Client: What is the target, and where does the binder sit?

Consultant: It is a bacterial AraC family transcriptional regulator, possibly just one domain of it. The binder, a nanobody, is modelled against a helix and the strands beside it.

Client: These are the sequences, each numbered sequentially rather than by an antibody scheme.

Target: MSAKLMLNERHSLSEISFVEIVVWRLPLPLSGSHHDFKYRLALIVNGRCVLRYDNEAGKGDHRHKGEEEIPYFFTTPQALLYDFWQNVDNWRP

Starting nanobody: QVQLQESGGGLVQPGGSLRLSCAASGFTFYWFPMSWVRQAPEKGLEWVSTIIWDGSATYYKDSVKGRFTVSRDNAKNTLYLQMNSLKPEDAAQYYCARSYQPILTDVERGVMLRGQGTQVTVSS

Computed backbone of the complex, before any changes:
């Protein structure tokens, strides 16, 4: 069993904004993780990442709102994607 | 290759029924909410229904509530729309769509991926 790329997508939302969505399924969980996914979801506006959900940096499941880093309680990839898109839809400068 | 392929449209009399299907491939179907949208000639896209990834919540445009039922079979990567008590105003090209937006938002913004559609015609 090897790592499987589940999603790797980029969606333009406007002339100045887009999202990137990358999700991997791992054969074994990342160290200290209770699940077997590795992911990075980002909203980029005017070249700046303004929202991010990731667990790649060795800090566990977390999200960023601007400069703020907040723990994220991961349940399923479906809930992750839904939570991300709701925040994208509600994002304000 | 990501694809959505609608089928099941046709000609039906007022009061009749049709069942639409949408076959999905090339992406992880059960991770996404799925929607039905429709377009009548010379009109914009109109949202019809949405079902959340596990089927636990369904949402309908008011004009179709009680007549239409959306469902999904995640084992078959298939979305369905059961349409009963069809009216002439339901005639349209029906599209299966994967949406990135929360439920009940602007239809034109919410349709990022859709198929080619299937035609529903209602006439006596």
């Amino acid at each position: 069993m090897s790592a499987k790329l589940m999603l790797n997508e980029r969606h333009s939302l406007s002339e100045i904004s887009f999202v990137e969505i990358v999700v991997w399924r791992l054969p074994l969980p990342l160290s200290g993780s209770h699940h077997d996914f590795k992911y990075r979801l980002a909203l980029i506006v005017n070249g700046r990442c303004v929202l991010r959900y990731d667990n790649e940096a060795g800090k566990g499941d977390h999200r960023h709102k601007g400069e703020e880093e907040i723990p994220y309680f991961f349940t399923t990839p479906q809930a992750l994607l839904y939570d991300f898109w709701q925040n994208v839809d509600n994002w304000r400068p | 290759q990501v694809q959505l392929q609608e089928s099941g449209g046709g000609l039906v009399q007022p009061g009749g029924s049709l069942r639409l299907s949408c076959a999905a491939s090339g992406f992880t179907f059960y991770w996404f909410p799925m929607s039905w949208v429709r377009q009548a000639p010379e009109k914009g896209l109109e949202w019809v229904s949405t079902i959340i990834w596990d089927g636990s919540a369904t949402y309908y445009k008011d004009s179709v509530k009680g007549r239409f039922t959306v469902s999904r079979d995640n084992a078959k990567n298939t979305l369905y729309l059961q349409m009963n008590s069809l009216k002439p105003e339901d005639a349209a090209q029906y599209y299966c769509a994967r949406s990135y937006q929360p439920i009940l938002t602007d239809v034109e913004r919410g349709v990022m991926l859709r198929g080619q559609g299937t035609q529903v015609t209602v006439s006596s």

How are edits to the nanobody judged?

Consultant: Each variant is compared with the current lead, the best design so far. Structures and effects on binding are all computed, not measured, and reflect how a prediction rates the interface.

Client: What does Tyr100 to Met do, in CDR3?

Consultant: Predicted binding is about the same, so the start remains the current lead. Methionine gives up the target's Leu13 but still rests against its Trp85, suggesting that a flexible hydrophobic chain can replace the ring in this setting.

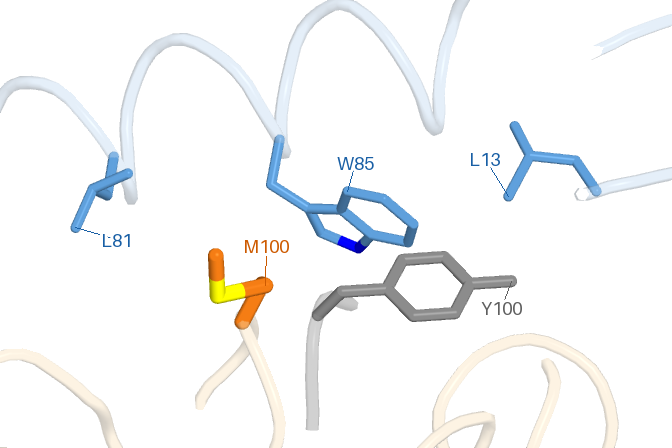
Tyr100 to Met, with the old side chain gray, the new one orange, and target Leu13, Leu81 and Trp85 blue. Here and below, any dashes link polar atoms that lie close in one sampled model; some don't hold up in repeat predictions, and the text doesn't count them.

Client: And Trp31 to Asn, in CDR1?

Consultant: That is predicted to weaken binding greatly. The tryptophan spans target strand residues Met6, Leu7, Val23 and Phe37 and helix residues Pro77, Gln78 and Leu81. Small, polar asparagine probably cannot fill this largely hydrophobic pocket, and the variant has no reliable placement.

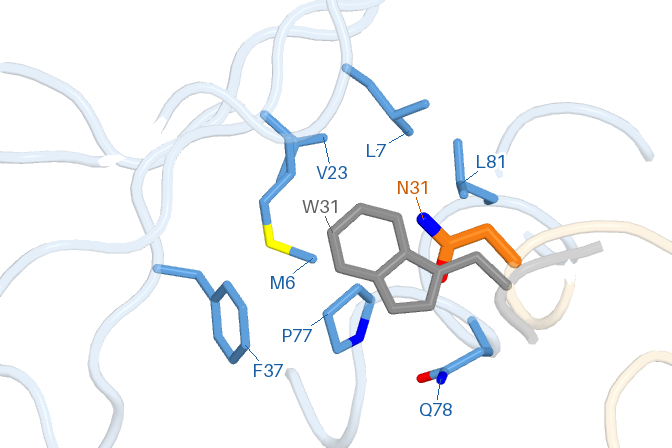
Trp31 to Asn, among target Met6, Leu7, Val23, Phe37 and Leu81.

Client: What about Thr28 to Ile, also in CDR1?

Consultant: It is predicted to strengthen binding, and this variant becomes the current lead. Threonine only grazes the target's Met6, whereas isoleucine packs against it, plausibly because a larger nonpolar side chain suits methionine.

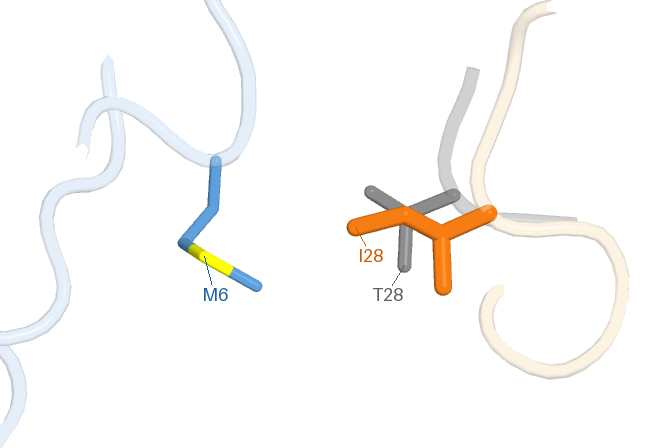
Thr28 to Ile, beside target Met6.

Client: Suppose Trp31 to His comes with Pro102 to Phe and Arg109 to Lys in CDR3?

Consultant: Binding is predicted to weaken sharply. In the current lead, Trp31 fills its pocket, Pro102 touches target Tyr82, and Arg109 hydrogen-bonds to the backbone of target Val88. The new arrangement is uncertain. Losing tryptophan is a likely cause, though the edits are not separated.

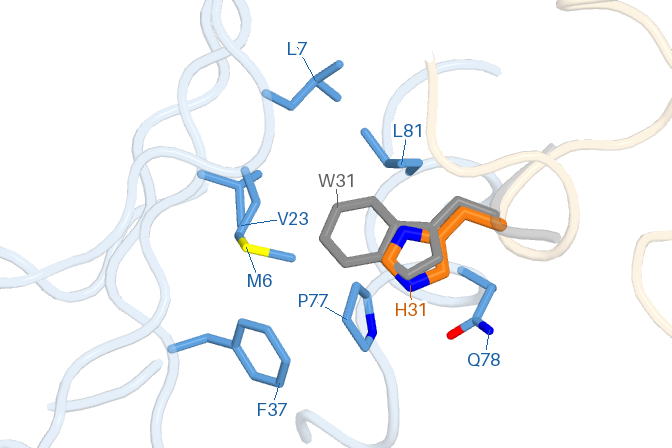
Trp31 to His, overlaid on the earlier pose near target Leu7, Phe37 and Pro77.

Client: How about Tyr30 to Asp in CDR1, with Gly110 to His and Met112 to Thr in CDR3?

Consultant: Together they are predicted to strengthen binding, and all enter the current lead. Tyr30 hardly reaches target Gln78, while Asp30 hydrogen-bonds to it through the binder's backbone. His110 adds a hydrogen bond to target Asp89, where glycine has no stable contact. Thr112 keeps target His11 but loses Trp85. Elsewhere, Tyr100 gains packing with target Ile21 and Leu81, and Gln101 with target Tyr82, while Phe32 leaves target Leu81. No single edit can take the credit.

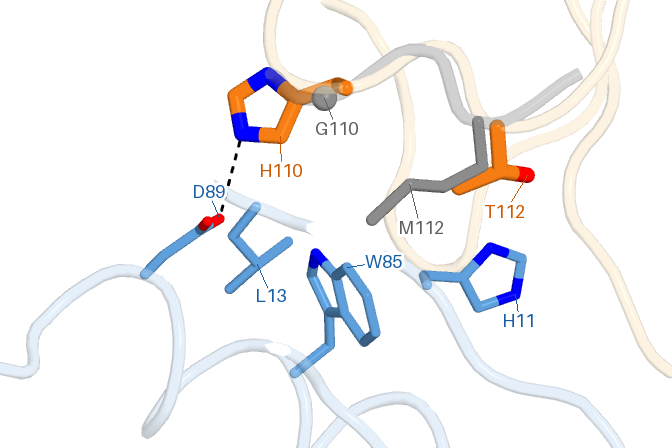
Met112 to Thr and Gly110 to His, with target His11, Trp85 and Asp89.

Client: Then Asp30 to Glu?

Consultant: Expected binding barely moves, and Asp30 stays. Both residues bond to target Gln78 through their backbone, which may explain why side-chain length matters little.

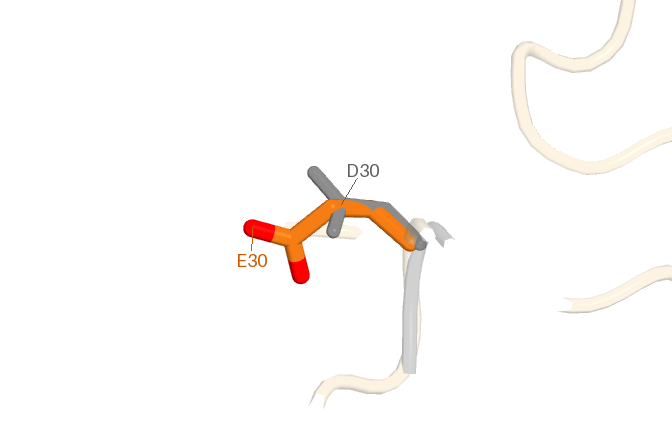
Asp30 to Glu, with no target residue near enough to draw.

Client: What happens with Tyr100 to Asp?

Consultant: The edit is predicted to weaken binding. Tyrosine hydrogen-bonds to the target's Glu9 and His11 and lies against His11, Ile21, Leu81 and Trp85. Aspartate retains only Trp85, and the binder's Gln101 loses its packing along the helix. A short acid probably suits neither that hydrophobic surface nor the nearby glutamate.

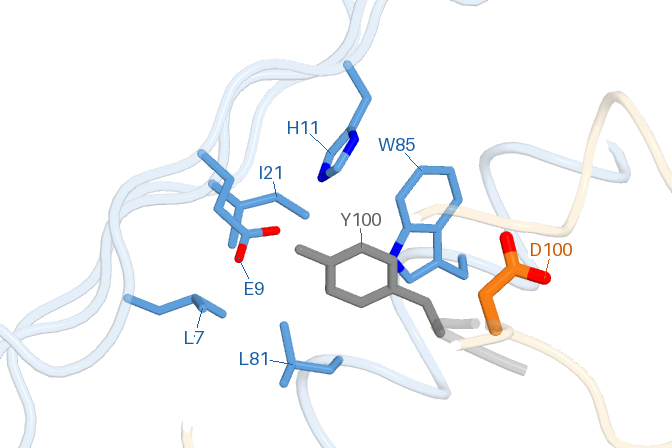
Tyr100 to Asp, near target Glu9, His11, Ile21, Leu81 and Trp85.

Client: And Trp53 to Asn in CDR2, with Arg98 to His and Tyr100 to Lys in CDR3?

Consultant: A large weakening is predicted, with no dependable pose. The edits remove the ring lying on target Gln78 and Tyr82, the arginine that forms a salt bridge with target Glu9, and the ring against target Trp85. Any of these could contribute.

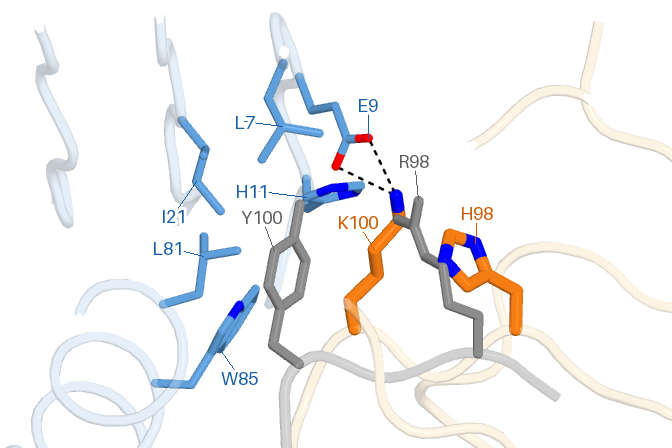
Tyr100 to Lys and Arg98 to His, near target Glu9, His11 and Trp85.

Client: What about Trp31 to Ser alone?

Consultant: It is predicted to weaken binding severely, leaving the nanobody's position unresolved. Like asparagine, serine presumably lacks the nonpolar bulk to cover the pocket around target Val23 and Phe37.

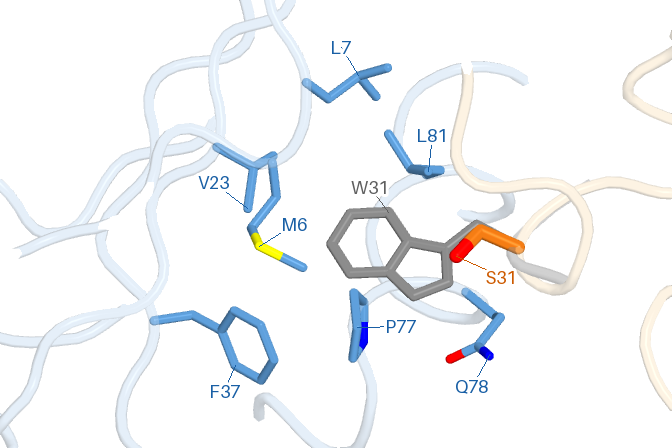
Trp31 to Ser, overlaid on the earlier pose among target Leu7, Val23 and Phe37.

Client: How do Asp30 to Asn, Tyr100 to His and, next door, Gln101 to Tyr fare?

Consultant: They leave predicted binding roughly level, so the current lead stands. Asn30 keeps the backbone bond to target Gln78, but His100 holds only target Trp85. Tyr101 preserves glutamine's packing on target Tyr82, Trp85 and Gln86, and hydrogen-bonds to the helix backbone and target Asp89. Gains and losses may cancel.

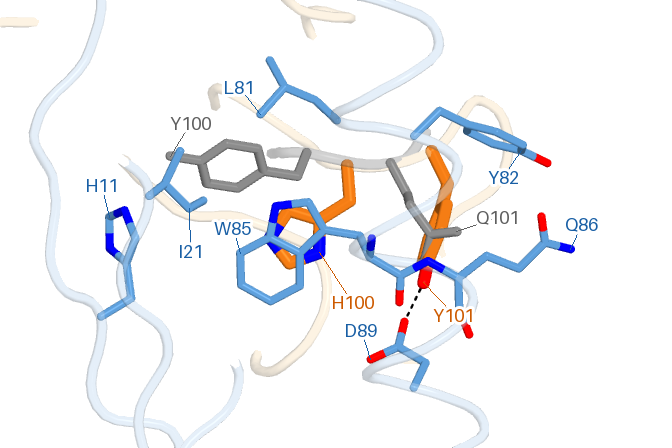
Gln101 to Tyr and Tyr100 to His, with target His11, Tyr82, Trp85, Gln86 and Asp89.

Client: And Trp31 to His, Trp53 to Gln and Arg109 to Tyr?

Consultant: This set is predicted to weaken binding greatly, and its contacts cannot be assigned. It removes the tryptophans in the pocket and on target Tyr82, plus the charge behind a salt bridge to target Asp89. The pocket edit alone might account for it.

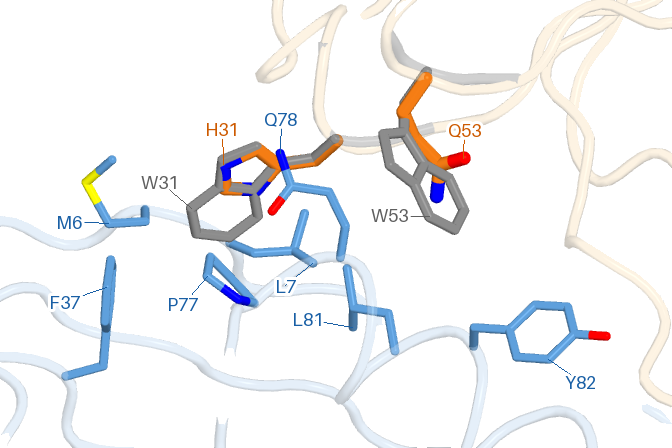
Trp31 to His and Trp53 to Gln, overlaid on the earlier pose near target Phe37, Gln78 and Tyr82.

Client: Within CDR1, what of Ile28 to Met, Asp30 to Thr and Trp31 to Gln?

Consultant: Much weaker binding is predicted, without a trustworthy pose. The original residues engage target Met6, Gln78 and the pocket. Glutamine is probably another poor substitute for tryptophan, although the other edits may contribute.

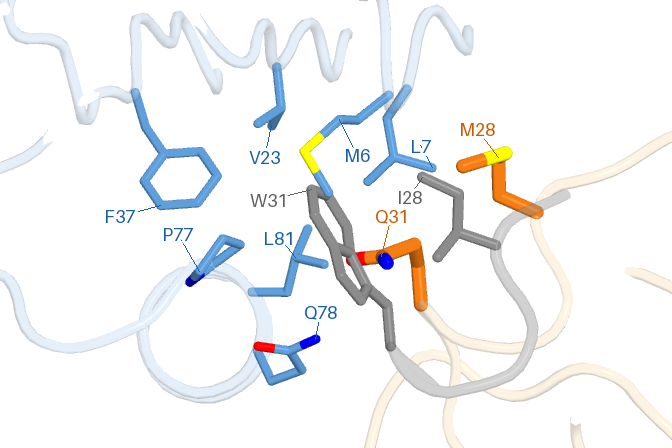
Trp31 to Gln and Ile28 to Met, near target Met6, Phe37 and Gln78.

Client: What does Gln101 to Tyr do by itself?

Consultant: Alone, it is predicted to weaken binding. Tyrosine reaches the target's Asp89 and Trp85 backbone but loses glutamine's packing on target Tyr82 and hydrogen bond to Gln86. The binder's Tyr100 also loses its bond to target His11. Given the earlier neutral combination, the effect seems to depend on accompanying edits.

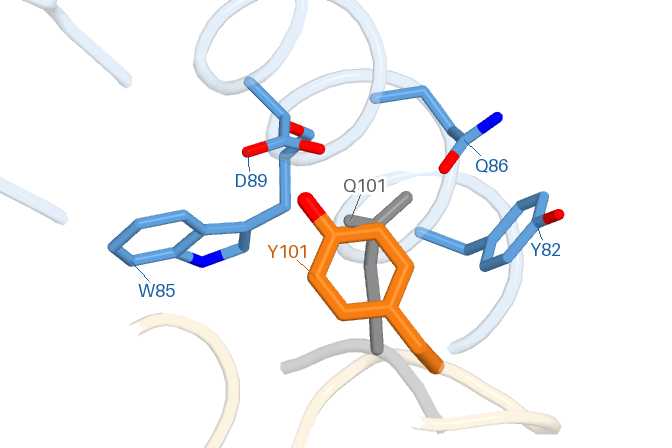
Gln101 to Tyr, beside target Tyr82, Trp85, Gln86 and Asp89.

Client: And Pro102 to Leu?

Consultant: Binding is predicted to strengthen, making this the current lead. Both residues touch target Tyr82, but other contacts shift. Trp31 regains target Leu81, and Tyr100 trades target Glu9, His11 and Ile21 for hydrogen bonds to target Gln86 and Asp89. Removing proline's backbone constraint may let CDR3 settle along the helix.

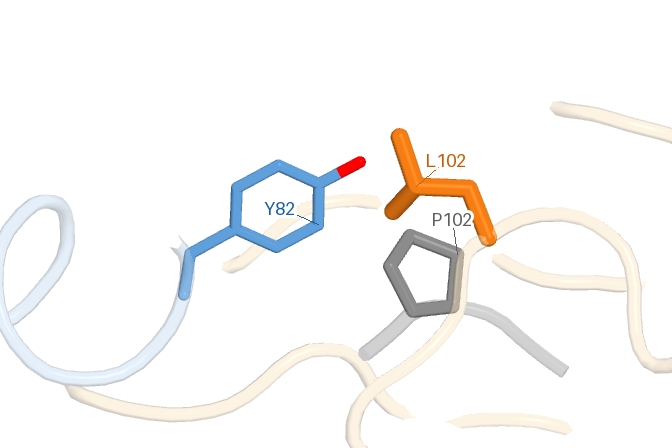
Pro102 to Leu, beside target Tyr82.

Client: What about Tyr100 to Arg, Leu102 to Pro and Leu104 to Pro, all in CDR3?

Consultant: They are predicted to weaken binding. Arg100 keeps target Trp85 and forms a salt bridge with Asp89, but the bond to target Gln86 goes, and the binder's Thr112 loses target His11 and Trp85. Pro102 still meets target Tyr82, and position 104 has no lasting contact either way. The prolines may reshape the loop, but their effect is not isolated.

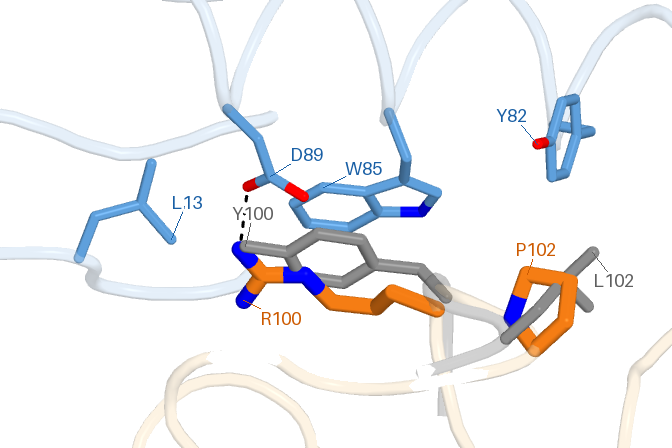
Tyr100 to Arg and Leu102 to Pro, with target Tyr82, Trp85 and Asp89.

Client: Suppose we combine Trp31 to Glu, Trp53 to Phe and Tyr100 to Val?

Consultant: The prediction is a steep weakening, with no clear binding arrangement. A charge replaces the ring in the hydrophobic pocket, which is probably costly, while the side chains that meet target Tyr82 and Trp85 both shrink.

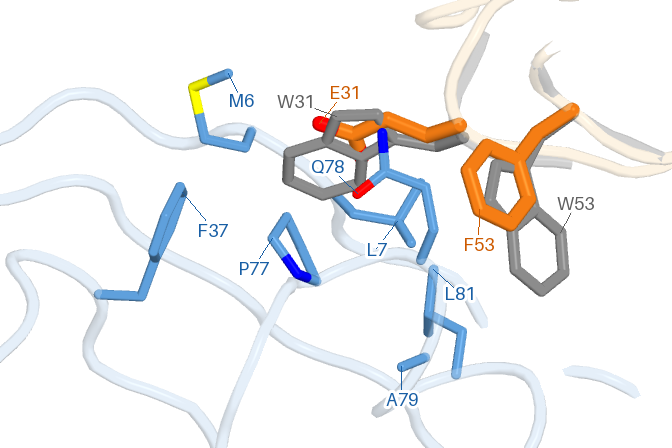
Trp31 to Glu and Trp53 to Phe, overlaid on the earlier pose near target Phe37, Gln78 and Leu81.

Client: And Ile28 to Met and Phe32 to Asp in CDR1, with Tyr100 to Val?

Consultant: These are predicted to weaken binding greatly, and the placement is uncertain even with Trp31 intact. In the current lead, Ile28 meets target Met6, Phe32 covers target Leu7 and Leu81, and Tyr100 lies along the helix. An acid beside those leucines is a plausible cause, though not a proven one.

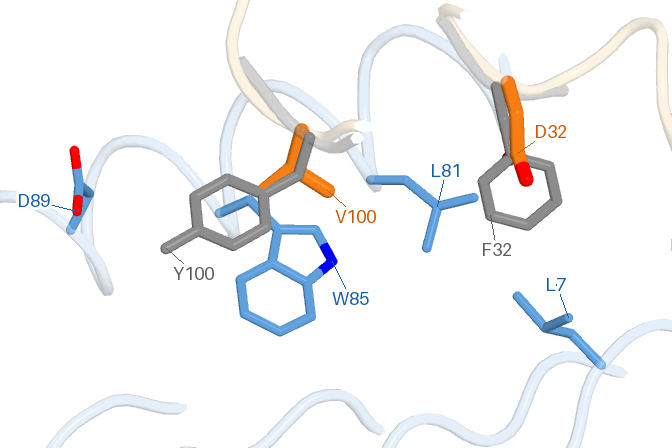
Tyr100 to Val and Phe32 to Asp, with target Leu7, Leu81, Trp85 and Asp89.

Client: Which design ranks highest overall?

Consultant: The one carrying Thr28 to Ile, Tyr30 to Asp, Pro102 to Leu, Gly110 to His and Met112 to Thr. It is predicted to bind far better than the start, with a confidently modelled interface.

Its sequence: QVQLQESGGGLVQPGGSLRLSCAASGFIFDWFPMSWVRQAPEKGLEWVSTIIWDGSATYYKDSVKGRFTVSRDNAKNTLYLQMNSLKPEDAAQYYCARSYQLILTDVERHVTLRGQGTQVTVSS

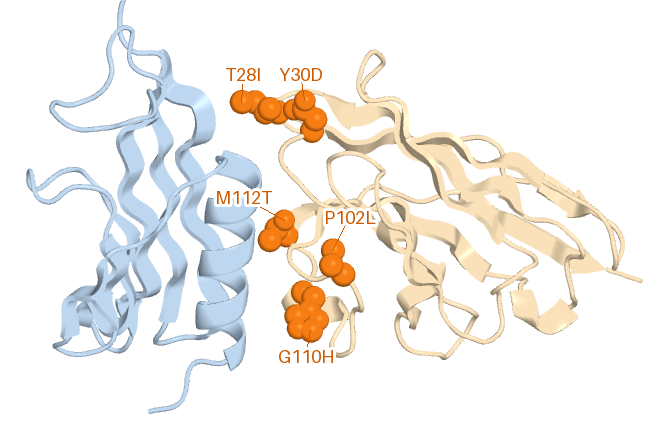
The whole complex, with the target pale blue, the binder pale orange, and side chains that differ from the start as orange spheres.

Client: So what does this target want from a binder?

Consultant: The predictions most clearly favor Trp31 in the pocket between strands and helix. Around it they favor hydrophobic side chains: Ile28 on target Met6 and, judging only from combined edits, Phe32 on target Leu7 and Leu81 and Trp53 on target Gln78 and Tyr82. Position 30 bonds through its backbone and accepts either Asp or Glu.

In CDR3, they favor Tyr100 against target Trp85, Gln101 bonding to target Gln86, and Leu102 on target Tyr82. The best design also pairs Arg98 with target Glu9, Arg109 and His110 with target Asp89, and Thr112 with target His11 and Trp85, though none of these is tested alone. The predictions argue against smaller polar residues at 31, aspartate at 100, a lone edit to tyrosine at 101, proline at 102 and, more tentatively, an acid at 32.